Recognizing a surface of 3-oxoacyl-[acyl-carrier-protein] reductase

The site considered here on 3-oxoacyl-[acyl-carrier-protein] reductase mixes hydrocarbon with charge. Isoleucine, leucine and methionine side chains lie on its loops and helices among aspartates, lysines and arginines. A binder must cover the nonpolar groups while leaving the charged ones either a partner or access to water. All structures and outcomes below are model predictions, and experiments might find otherwise.

The target sequence is MDLDFKDKVIIVTGGAQGIGKSISEEFARRKAKIVIFDVKEEVLAETQKELSSYSLVDSFLVDVTDFSQVEDTVKKVIDKHSRVDILVNNAGITKDNIILRLSEEEWDKVLAVNLKGAFNCTKAVIKFMLKQKEGVIINISSIIGLRGNIGQANYAASKAGLIAFTKSVAREVGSRNIRVNAVAPGFIMTKMTQDLPEKIKNKMLEDIALKRFGKPQEVAGVVLFLASSLASYVTGQVFVVDGGLV

The starting design, a 72-residue helical minibinder, is MTDEEFYSFATKALRIIRKYGDKDDQKLAEKLHNLMLKAAYTGDKKLFKELKKKARKLAKKYGLDEEFFPRH

Backbone model:
Amino acid sequence: MDLDFKDKVIIVTGGAQGIGKSISEEFARRKAKIVIFDVKEEVLAETQKELSSYSLVDSFLVDVTDFSQVEDTVKKVIDKHSRVDILVNNAGITKDNIILRLSEEEWDKVLAVNLKGAFNCTKAVIKFMLKQKEGVIINISSIIGLRGNIGQANYAASKAGLIAFTKSVAREVGSRNIRVNAVAPGFIMTKMTQDLPEKIKNKMLEDIALKRFGKPQEVAGVVLFLASSLASYVTGQVFVVDGGLV
Amino acid sequence: MTDEEFYSFATKALRIIRKYGDKDDQKLAEKLHNLMLKAAYTGDKKLFKELKKKARKLAKKYGLDEEFFPRH
């Protein structure tokens, strides 16, 4: 049992930037074959080029809300690699507003990307994992899915729904040696958190037991563990990565 | 910026300041959040004008103005 991912075929949605890029990089550094789905062509091309120094990296311009597009792209992955070993559902967006001002469009869009997108990708790969009698699915949720936040009813619903989805799929497919877990990040250092005023950042740190923001690589580390044989008896679970915030 | 875009901006700025601002500004952000709910509930354009003025001023004090938040 170890963190050996050599020749494993890994799909990371939203894998071109942020937490998704760090997940993709940490797998690539361990010689996995990485397949990145994202919607921003320039960022996708840059990340593929950068990560190709570590391993074989493919990228696809994929809208996860479009099941036909997802299914067709997964078929291309299977045609090239014959399998999918790990799926990381990381694609996500926010469209924040108070409940009275939250439009139906903003509600539908967030649920479509964050929740239906994970369903689409899971459904597209699961038949291959069932045939393989082997697979790992990791869904990137959020502490907001556990506790909510003002102005994020749609985002919170999508991330909470992803937790319930994780548990249901895990129970259904466990007999075929397929494990399904969720990771719920807290405050992670991103461009936006870096640009927050120092006084605000210092106040946020007072709520965090580890007294710092998490790094994207620290989320990736938990994803690597959950994807590895070290987690062979772990399924249907939610792993909070928040430095003791909640 | 549309009214909906303003409500989204104000929601984001005020929830940060309400929790992480200076003590007096936390109370002000809470009052402005309540003003935002009332403006939305009633449709009162005078309340909305007051909200826009005061929320922008407070957000600017913290560097959390409209330009700080991505539109997407």
């Amino acid at each position: 049992m170890d963190l050996d991912f050599k020749d494993k075929v890994i799909i990371v949605t939203g894998g071109a930037q942020g937490i998704g890029k760090s997940i993709s990089e940490e797998f690539a550094r361990r010689k996995a074959k990485i397949v990145i789905f994202d919607v921003k062509e320039e960022v996708l091309a840059e990340t593929q080029k950068e990560l190709s120094s570590y391993s074989l990296v493919d990228s696809f311009l994929v809208d996860v809300t479009d099941f036909s597009q997802v299914e067709d792209t997964v078929k291309k992955v299977i045609d090239k690699h014959s399998r999918v070993d790990i799926l990381v559902n990381n694609a996500g967006i926010t469209k924040d507003n108070i409940i009275l001002r939250l439009s139906e469009e903003e509600w539908d869009k967030v649920l479509a990307v964050n929740l239906k997108g994970a369903f689409n990708c899971t459904k597209a790969v699961i038949k291959f994992m069932l045939k393989q009698k082997e697979g790992v699915i990791i869904n990137i949720s959020s502490i907001i899915g556990l506790r909510g936040n003002i102005g994020q009813a749609n985002y919170a619903a999508s991330k909470a729904g992803l937790i319930a989805f994780t548990k249901s799929v895990a129970r259904e497919v466990g007999s075929r040696n397929i494990r399904v877990n969720a990771v719920a990040p807290g405050f992670i250092m991103t461009k936006m958190t870096q640009d927050l005023p120092e006084k605000i950042k210092n106040k946020m740190l007072e709520d965090i037991a580890l007294k710092r923001f998490g790094k994207p690589q620290e989320v990736a580390g938990v994803v690597l563990f959950l994807a590895s044989s070290l987690a062979s008896y772990v399924t249907g679970q939610v792993f909070v990565v928040d430095g003791g915030l909640v | 910026m549309t009214d909906e875009e303003f409500y989204s901006f104000a929601t984001k700025a005020l929830r940060i300041i309400r929790k992480y601002g200076d003590k007096d500004d936390q109370k002000l952000a809470e009052k402005l959040h309540n003003l935002m709910l009332k403006a939305a509930y009633t449709g009162d354009k005078k309340l909305f004008k007051e909200l826009k003025k005061k929320a922008r001023k407070l957000a600017k004090k913290y560097g959390l103005d409209e330009e700080f938040f991505p539109r997407h």

The binder's first helix runs from the target's loop at D96 to I98, past I150, to the helix bearing I200 and D207. Its second helix lies by target I98 to R101, and its fourth by M192 to L196. Each candidate carries replacements in the binder and is compared with the parent, the best design so far.

The first candidate, I16->E with Y20->F, is predicted to bind far worse. In the parent, I16 touches target I200, and Y20 rests against target F187, I200, K203 and M204. The candidate has no reliable placement on the target. A carboxylate beside I200 could be costly to strip of water, although the loss of the tyrosine hydroxyl may also matter.

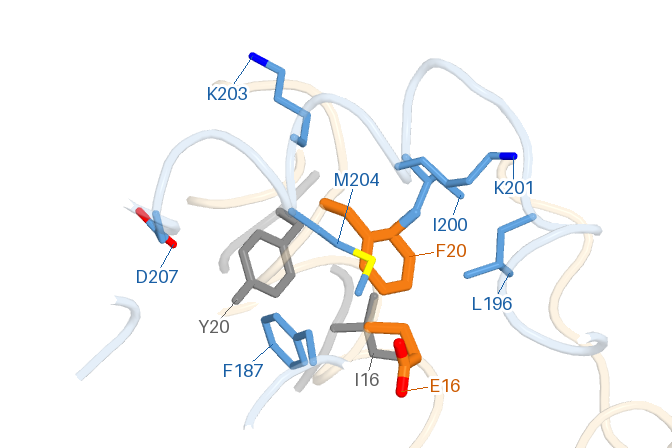
I16->E and Y20->F near target F187, I200, K203 and M204, with old side chains gray, new ones orange and target residues blue. Only one of the repeated predictions is pictured each time, with dashes for its possible hydrogen bonds; some don't hold up in repeat predictions, and the text doesn't count them.

With E4->D and I16->L, the design is predicted to bind about as well as the parent. The shorter D4 keeps the backbone hydrogen bond to target N97 and adds a salt bridge to R101. L16 only grazes target L196 and I200, while binder L64 reaches I200 and binder T11 loses touch with N97. Gains and losses may cancel, and the parent stays.

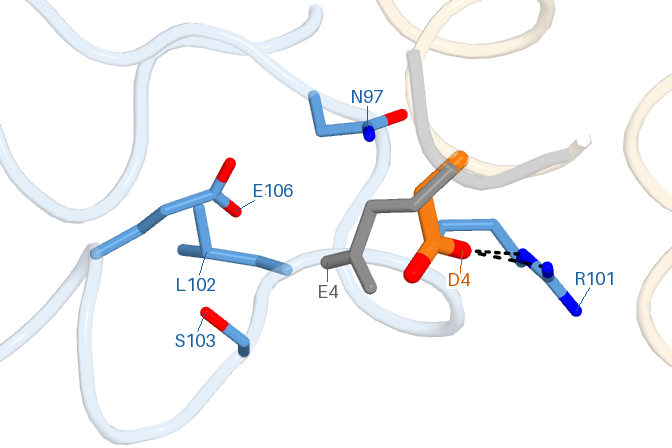
E4->D beside target N97, R101 and E106.

Pairing Y7->E with D22->Q gives a candidate predicted to bind much more weakly. Y7 lies against target I98 and R101, and D22 forms a salt bridge with target K199. No dependable complex emerges without them. Glutamate could in principle pair with the arginine, but it is a poor cover for isoleucine, and glutamine gives up the charge that attracts K199.

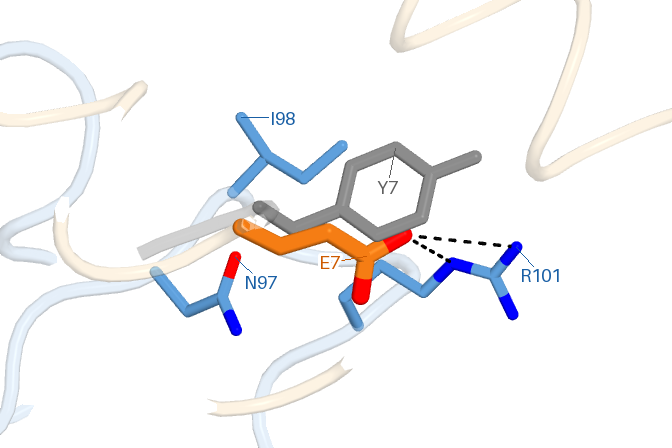
Y7->E beside target N97, I98 and R101.

A40->G together with F68->L is predicted to bind far worse. A40, in the second helix, fits against target L100 and R101, whereas glycine scarcely reaches L100 and tends to loosen a helix. F68 spans target M192, D195 and L196, of which leucine retains only D195. Binder Y20 gains a hydrogen bond to target D207 but leaves F187, and E4 loses its bond to N97. Reduced nonpolar cover is a plausible cause.

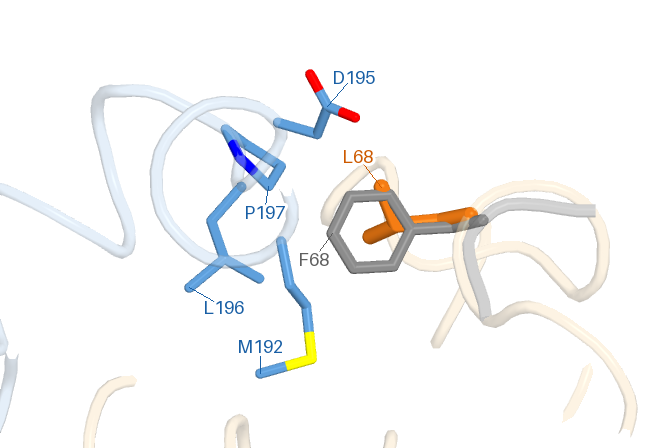
F68->L beside target M192, D195, L196 and P197.

The candidate bearing E4->D and T11->V is predicted to bind more tightly. D4 again bridges to target R101. Valine keeps the threonine's contacts with target N97, I98 and I150 and adds G151, while binder P70 meets target M192. Exchanging a hydroxyl for a methyl probably suits a position between isoleucines, though valine is not tested alone. This candidate becomes the parent.

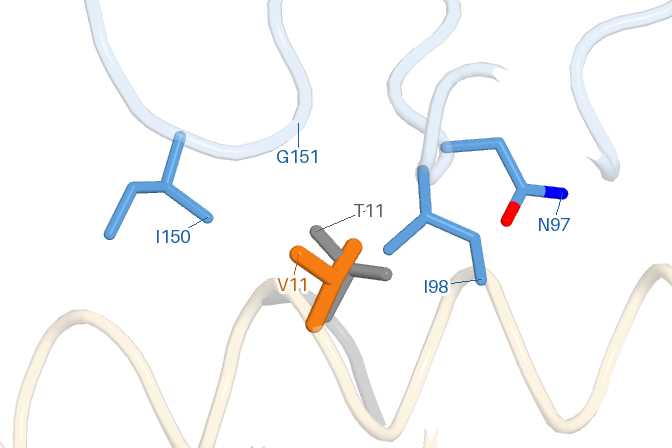
T11->V among target N97, I98, I150 and G151.

R15->N with R18->W is predicted to leave binding about the same. R15 forms a salt bridge with target D96, hydrogen-bonds to the backbone of I150, and lies along I150 and Q152. Asparagine keeps only the packing with I150 but finds a hydrogen bond to target N149. W18 touches I150 as R18 does, and binder K19 loses its salt bridge to target D207. The new bond or the broad indole may offset the losses. Neither replacement is kept.

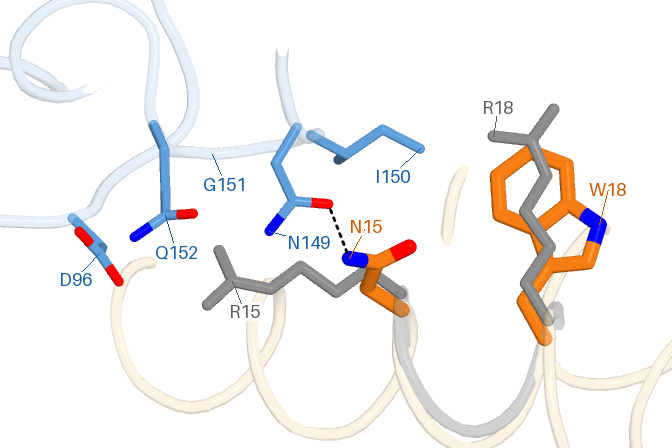
R15->N and R18->W near target D96, N149, I150 and Q152.

Combining I16->L with Y62->E yields a design predicted to bind better. Both original residues rest on target I200. Afterwards L16 just brushes target L196, and E62, in the third helix, has only slight contact with P197 and I200. Binder L64 now settles against P197 and I200, while P70 leaves target M192. The leucine may cover this patch more favorably, but the contacts do not clearly explain the gain. Both replacements pass into the new parent.

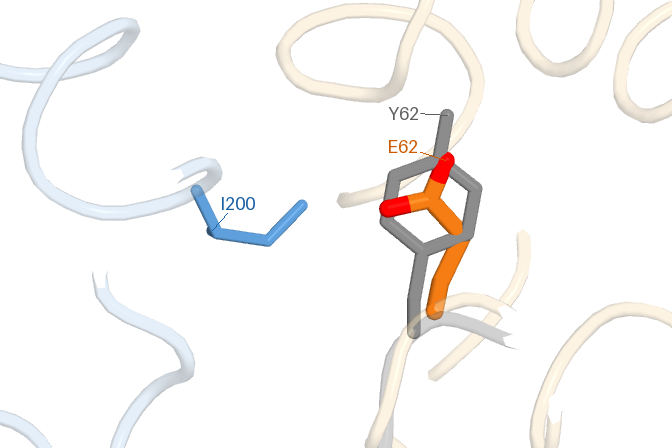
Y62->E beside target I200.

For A40->R with Y41->A, the design is predicted to bind far more weakly. In the parent, A40 sits against target L100 and R101, and Y41 lightly touches L100. The candidate finds no convincing position. Arginine would bring bulk and positive charge up to R101, so crowding and repulsion are reasonable suspects, as is the missing ring at 41.

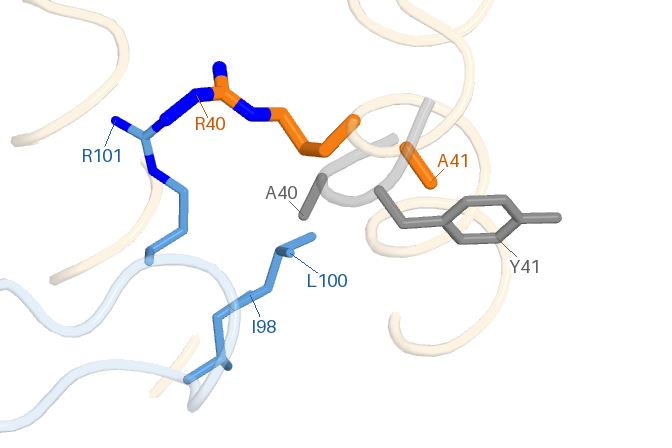
A40->R and Y41->A near target I98, L100 and R101.

Exchanging basic residues through R15->K and K19->R gives a candidate predicted to bind worse. K15 touches target N149 and I150 and keeps the bond to the I150 backbone, but loses D96 and Q152. R19 preserves the salt bridge to target D207 and avoids the lysine's close approach to the like-charged R147. Since that exchange looks harmless, the cost may lie at 15, where a single ammonium group cannot span partners as a guanidinium does.

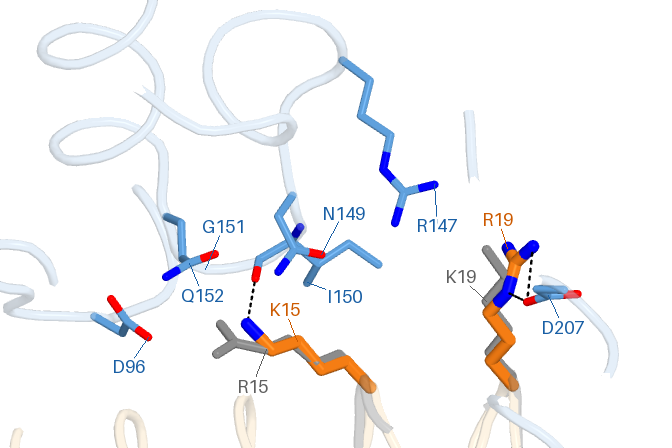
R15->K and K19->R near target D96, R147, I150 and D207.

D4->S with Y7->M is predicted to bind more weakly. Serine retains the backbone hydrogen bond to target N97 but has no charge to offer R101. Methionine touches R101 without reaching target I98, and binder S8 loses its backbone bond to N97. The start of the first helix thus appears less firmly seated.

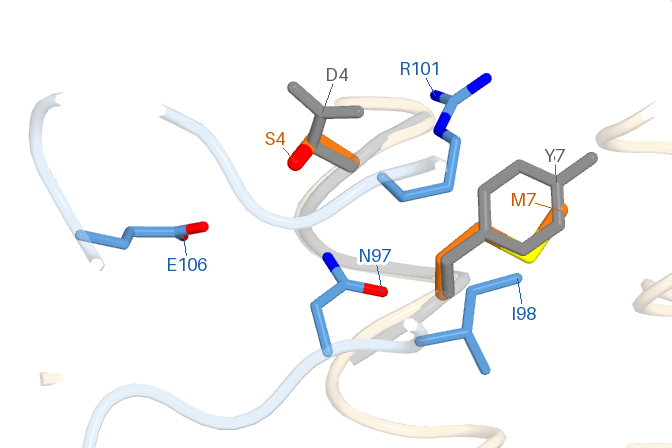
D4->S and Y7->M near target N97, I98 and R101.

With Y7->W and Y20->F, the candidate is predicted to bind much worse. W7 meets target I98 and R101 as tyrosine does, although binder S8 loses its backbone bond to N97 and V11 gains contact with D96. In this parent, Y20 hydrogen-bonds to target D207. Phenylalanine keeps the packing with I200, K203 and M204 and adds F187, but cannot make that bond. The hydroxyl, absent from the first candidate too, may be important, or the larger indole may displace the helix.

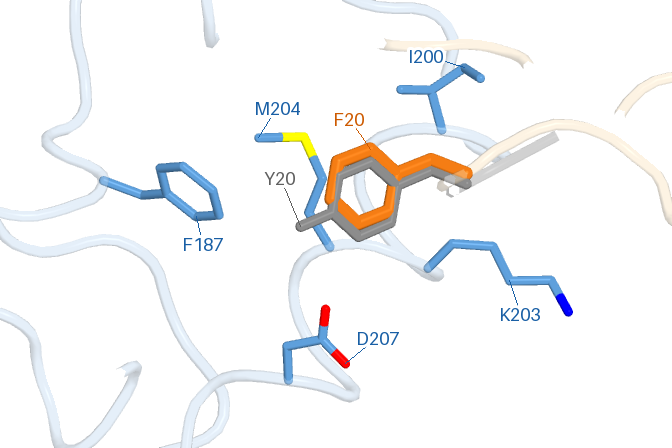
Y20->F among target F187, I200, K203, M204 and D207.

The replacements M36->K and K46->S produce a design predicted to bind far worse. M36, in the second helix, covers target I98, while K46, in the third, has no persistent contact with the target. The complex can no longer be modelled with confidence. A charge pressed against I98 is the more obvious liability, though an effect of serine on the binder's fold is possible.

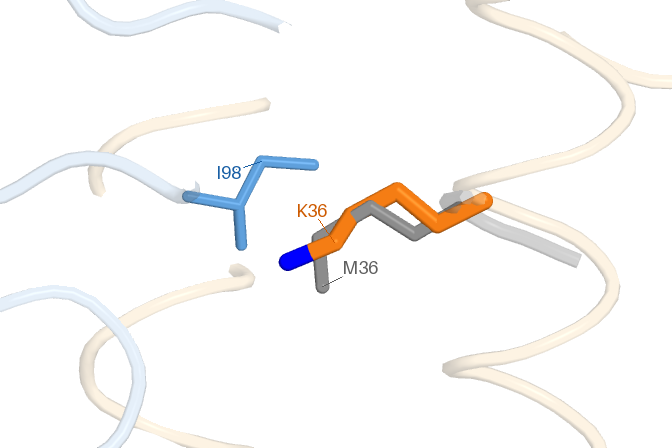
M36->K beside target I98.

R15->S accompanied by H72->F is predicted to bind more weakly. Serine still touches target I150 but makes none of the arginine's polar bonds, and binder K19 loses its bridge to target D207. At the binder's C-terminus, phenylalanine trades the histidine's faint contact with target K95 for packing against M192, which apparently does not compensate.

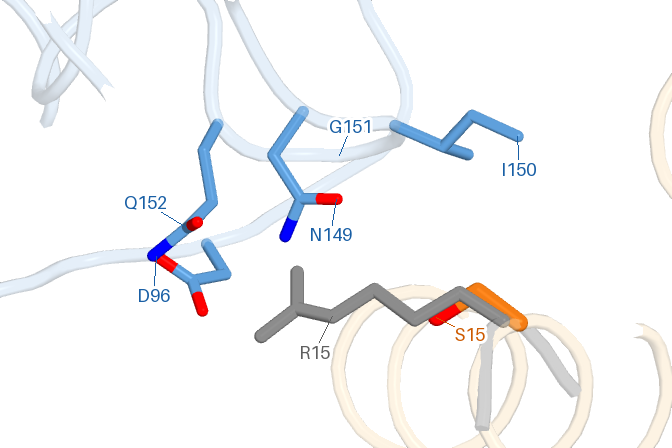
R15->S near target D96, N149, I150 and Q152.

When R15->K is joined by L16->R, the design is predicted to bind much more weakly. The parent's R15 links target D96 and I150, and its L16 lies at the edge of target L196. No trustworthy arrangement is found for the candidate. The earlier K15 candidate suffers less, which suggests that arginine, like glutamate before it, is ill suited to the nonpolar surroundings of position 16.

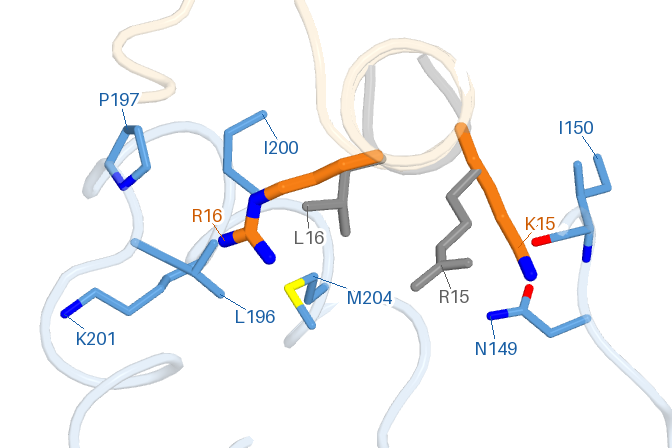
R15->K and L16->R, with the candidate superimposed on the parent's pose, near target I150, L196, I200 and M204.

The pair L51->F and P70->E is predicted to bind more tightly. Neither position, in the third and fourth helices respectively, holds a lasting contact with the target before or after. Binder H72, however, now lies against target K191 and M192 and hydrogen-bonds to D195. Removing proline may free the tail to settle there, or phenylalanine may adjust the binder's internal packing. Both replacements are carried forward.

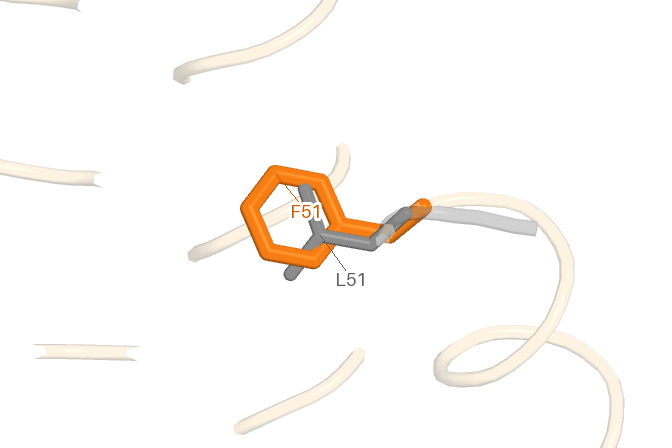
L51->F, with no target residue near enough to be drawn.

A candidate with R15->F and L16->Q is predicted to bind far worse. Phenylalanine lies against target N149 and I150 but cannot pair with D96 or hydrogen-bond to the I150 backbone. Glutamine brings a polar amide into glancing contact with target I200 and M204. Binder K19 loses its bridge to D207, while D22 gains one to target K199. Both replacements plausibly mismatch their surroundings, and the parent stands.

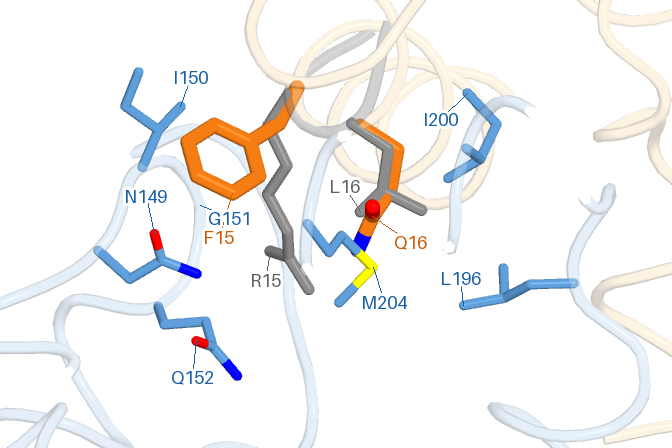
R15->F and L16->Q near target N149, I150, I200 and M204.

The best design overall carries E4->D, T11->V, I16->L, L51->F, Y62->E and P70->E. It is predicted to bind far better than the starting design, with a confidently modelled interface.

Its sequence is MTDDEFYSFAVKALRLIRKYGDKDDQKLAEKLHNLMLKAAYTGDKKLFKEFKKKARKLAKKEGLDEEFFERH

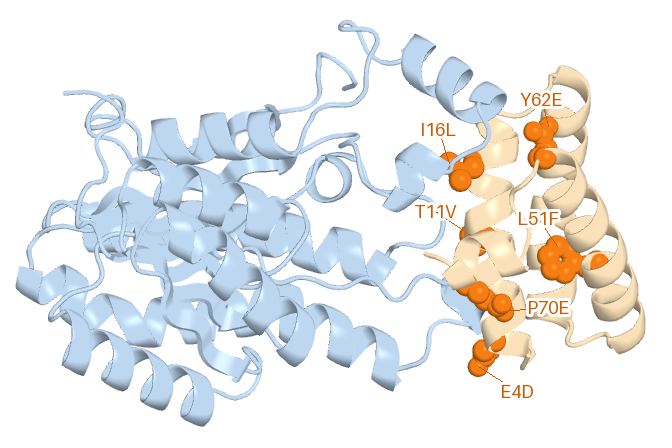
The final complex, with the target pale blue, the binder pale orange and side chains that differ from the start shown as orange spheres.

Because the replacements come in pairs, preferences at single positions remain inferences. The predictions favor nonpolar cover for target I98 and I150, supplied by binder Y7, V11, M36 and L37, with a small alanine at 40 against target L100 and R101. They favor binder Y20 and L64 over target I200, an aliphatic residue nearby at 16, and the ring of F68 across target M192 and L196.

Around this packing, the favored polar pairs are binder D4 with target R101, S8 with the backbone of D96, R15 with D96 and the I150 backbone, K19 and the Y20 hydroxyl with D207, and H72 with D195. Position 15 appears to need a side chain that hydrogen-bonds to this loop region, with arginine the best supported and asparagine tolerated alongside W18. The predictions argue against charged or polar residues at 16, lysine at 36, glycine or arginine at 40, a smaller side chain at 68, and giving up either tyrosine at 7 or 20.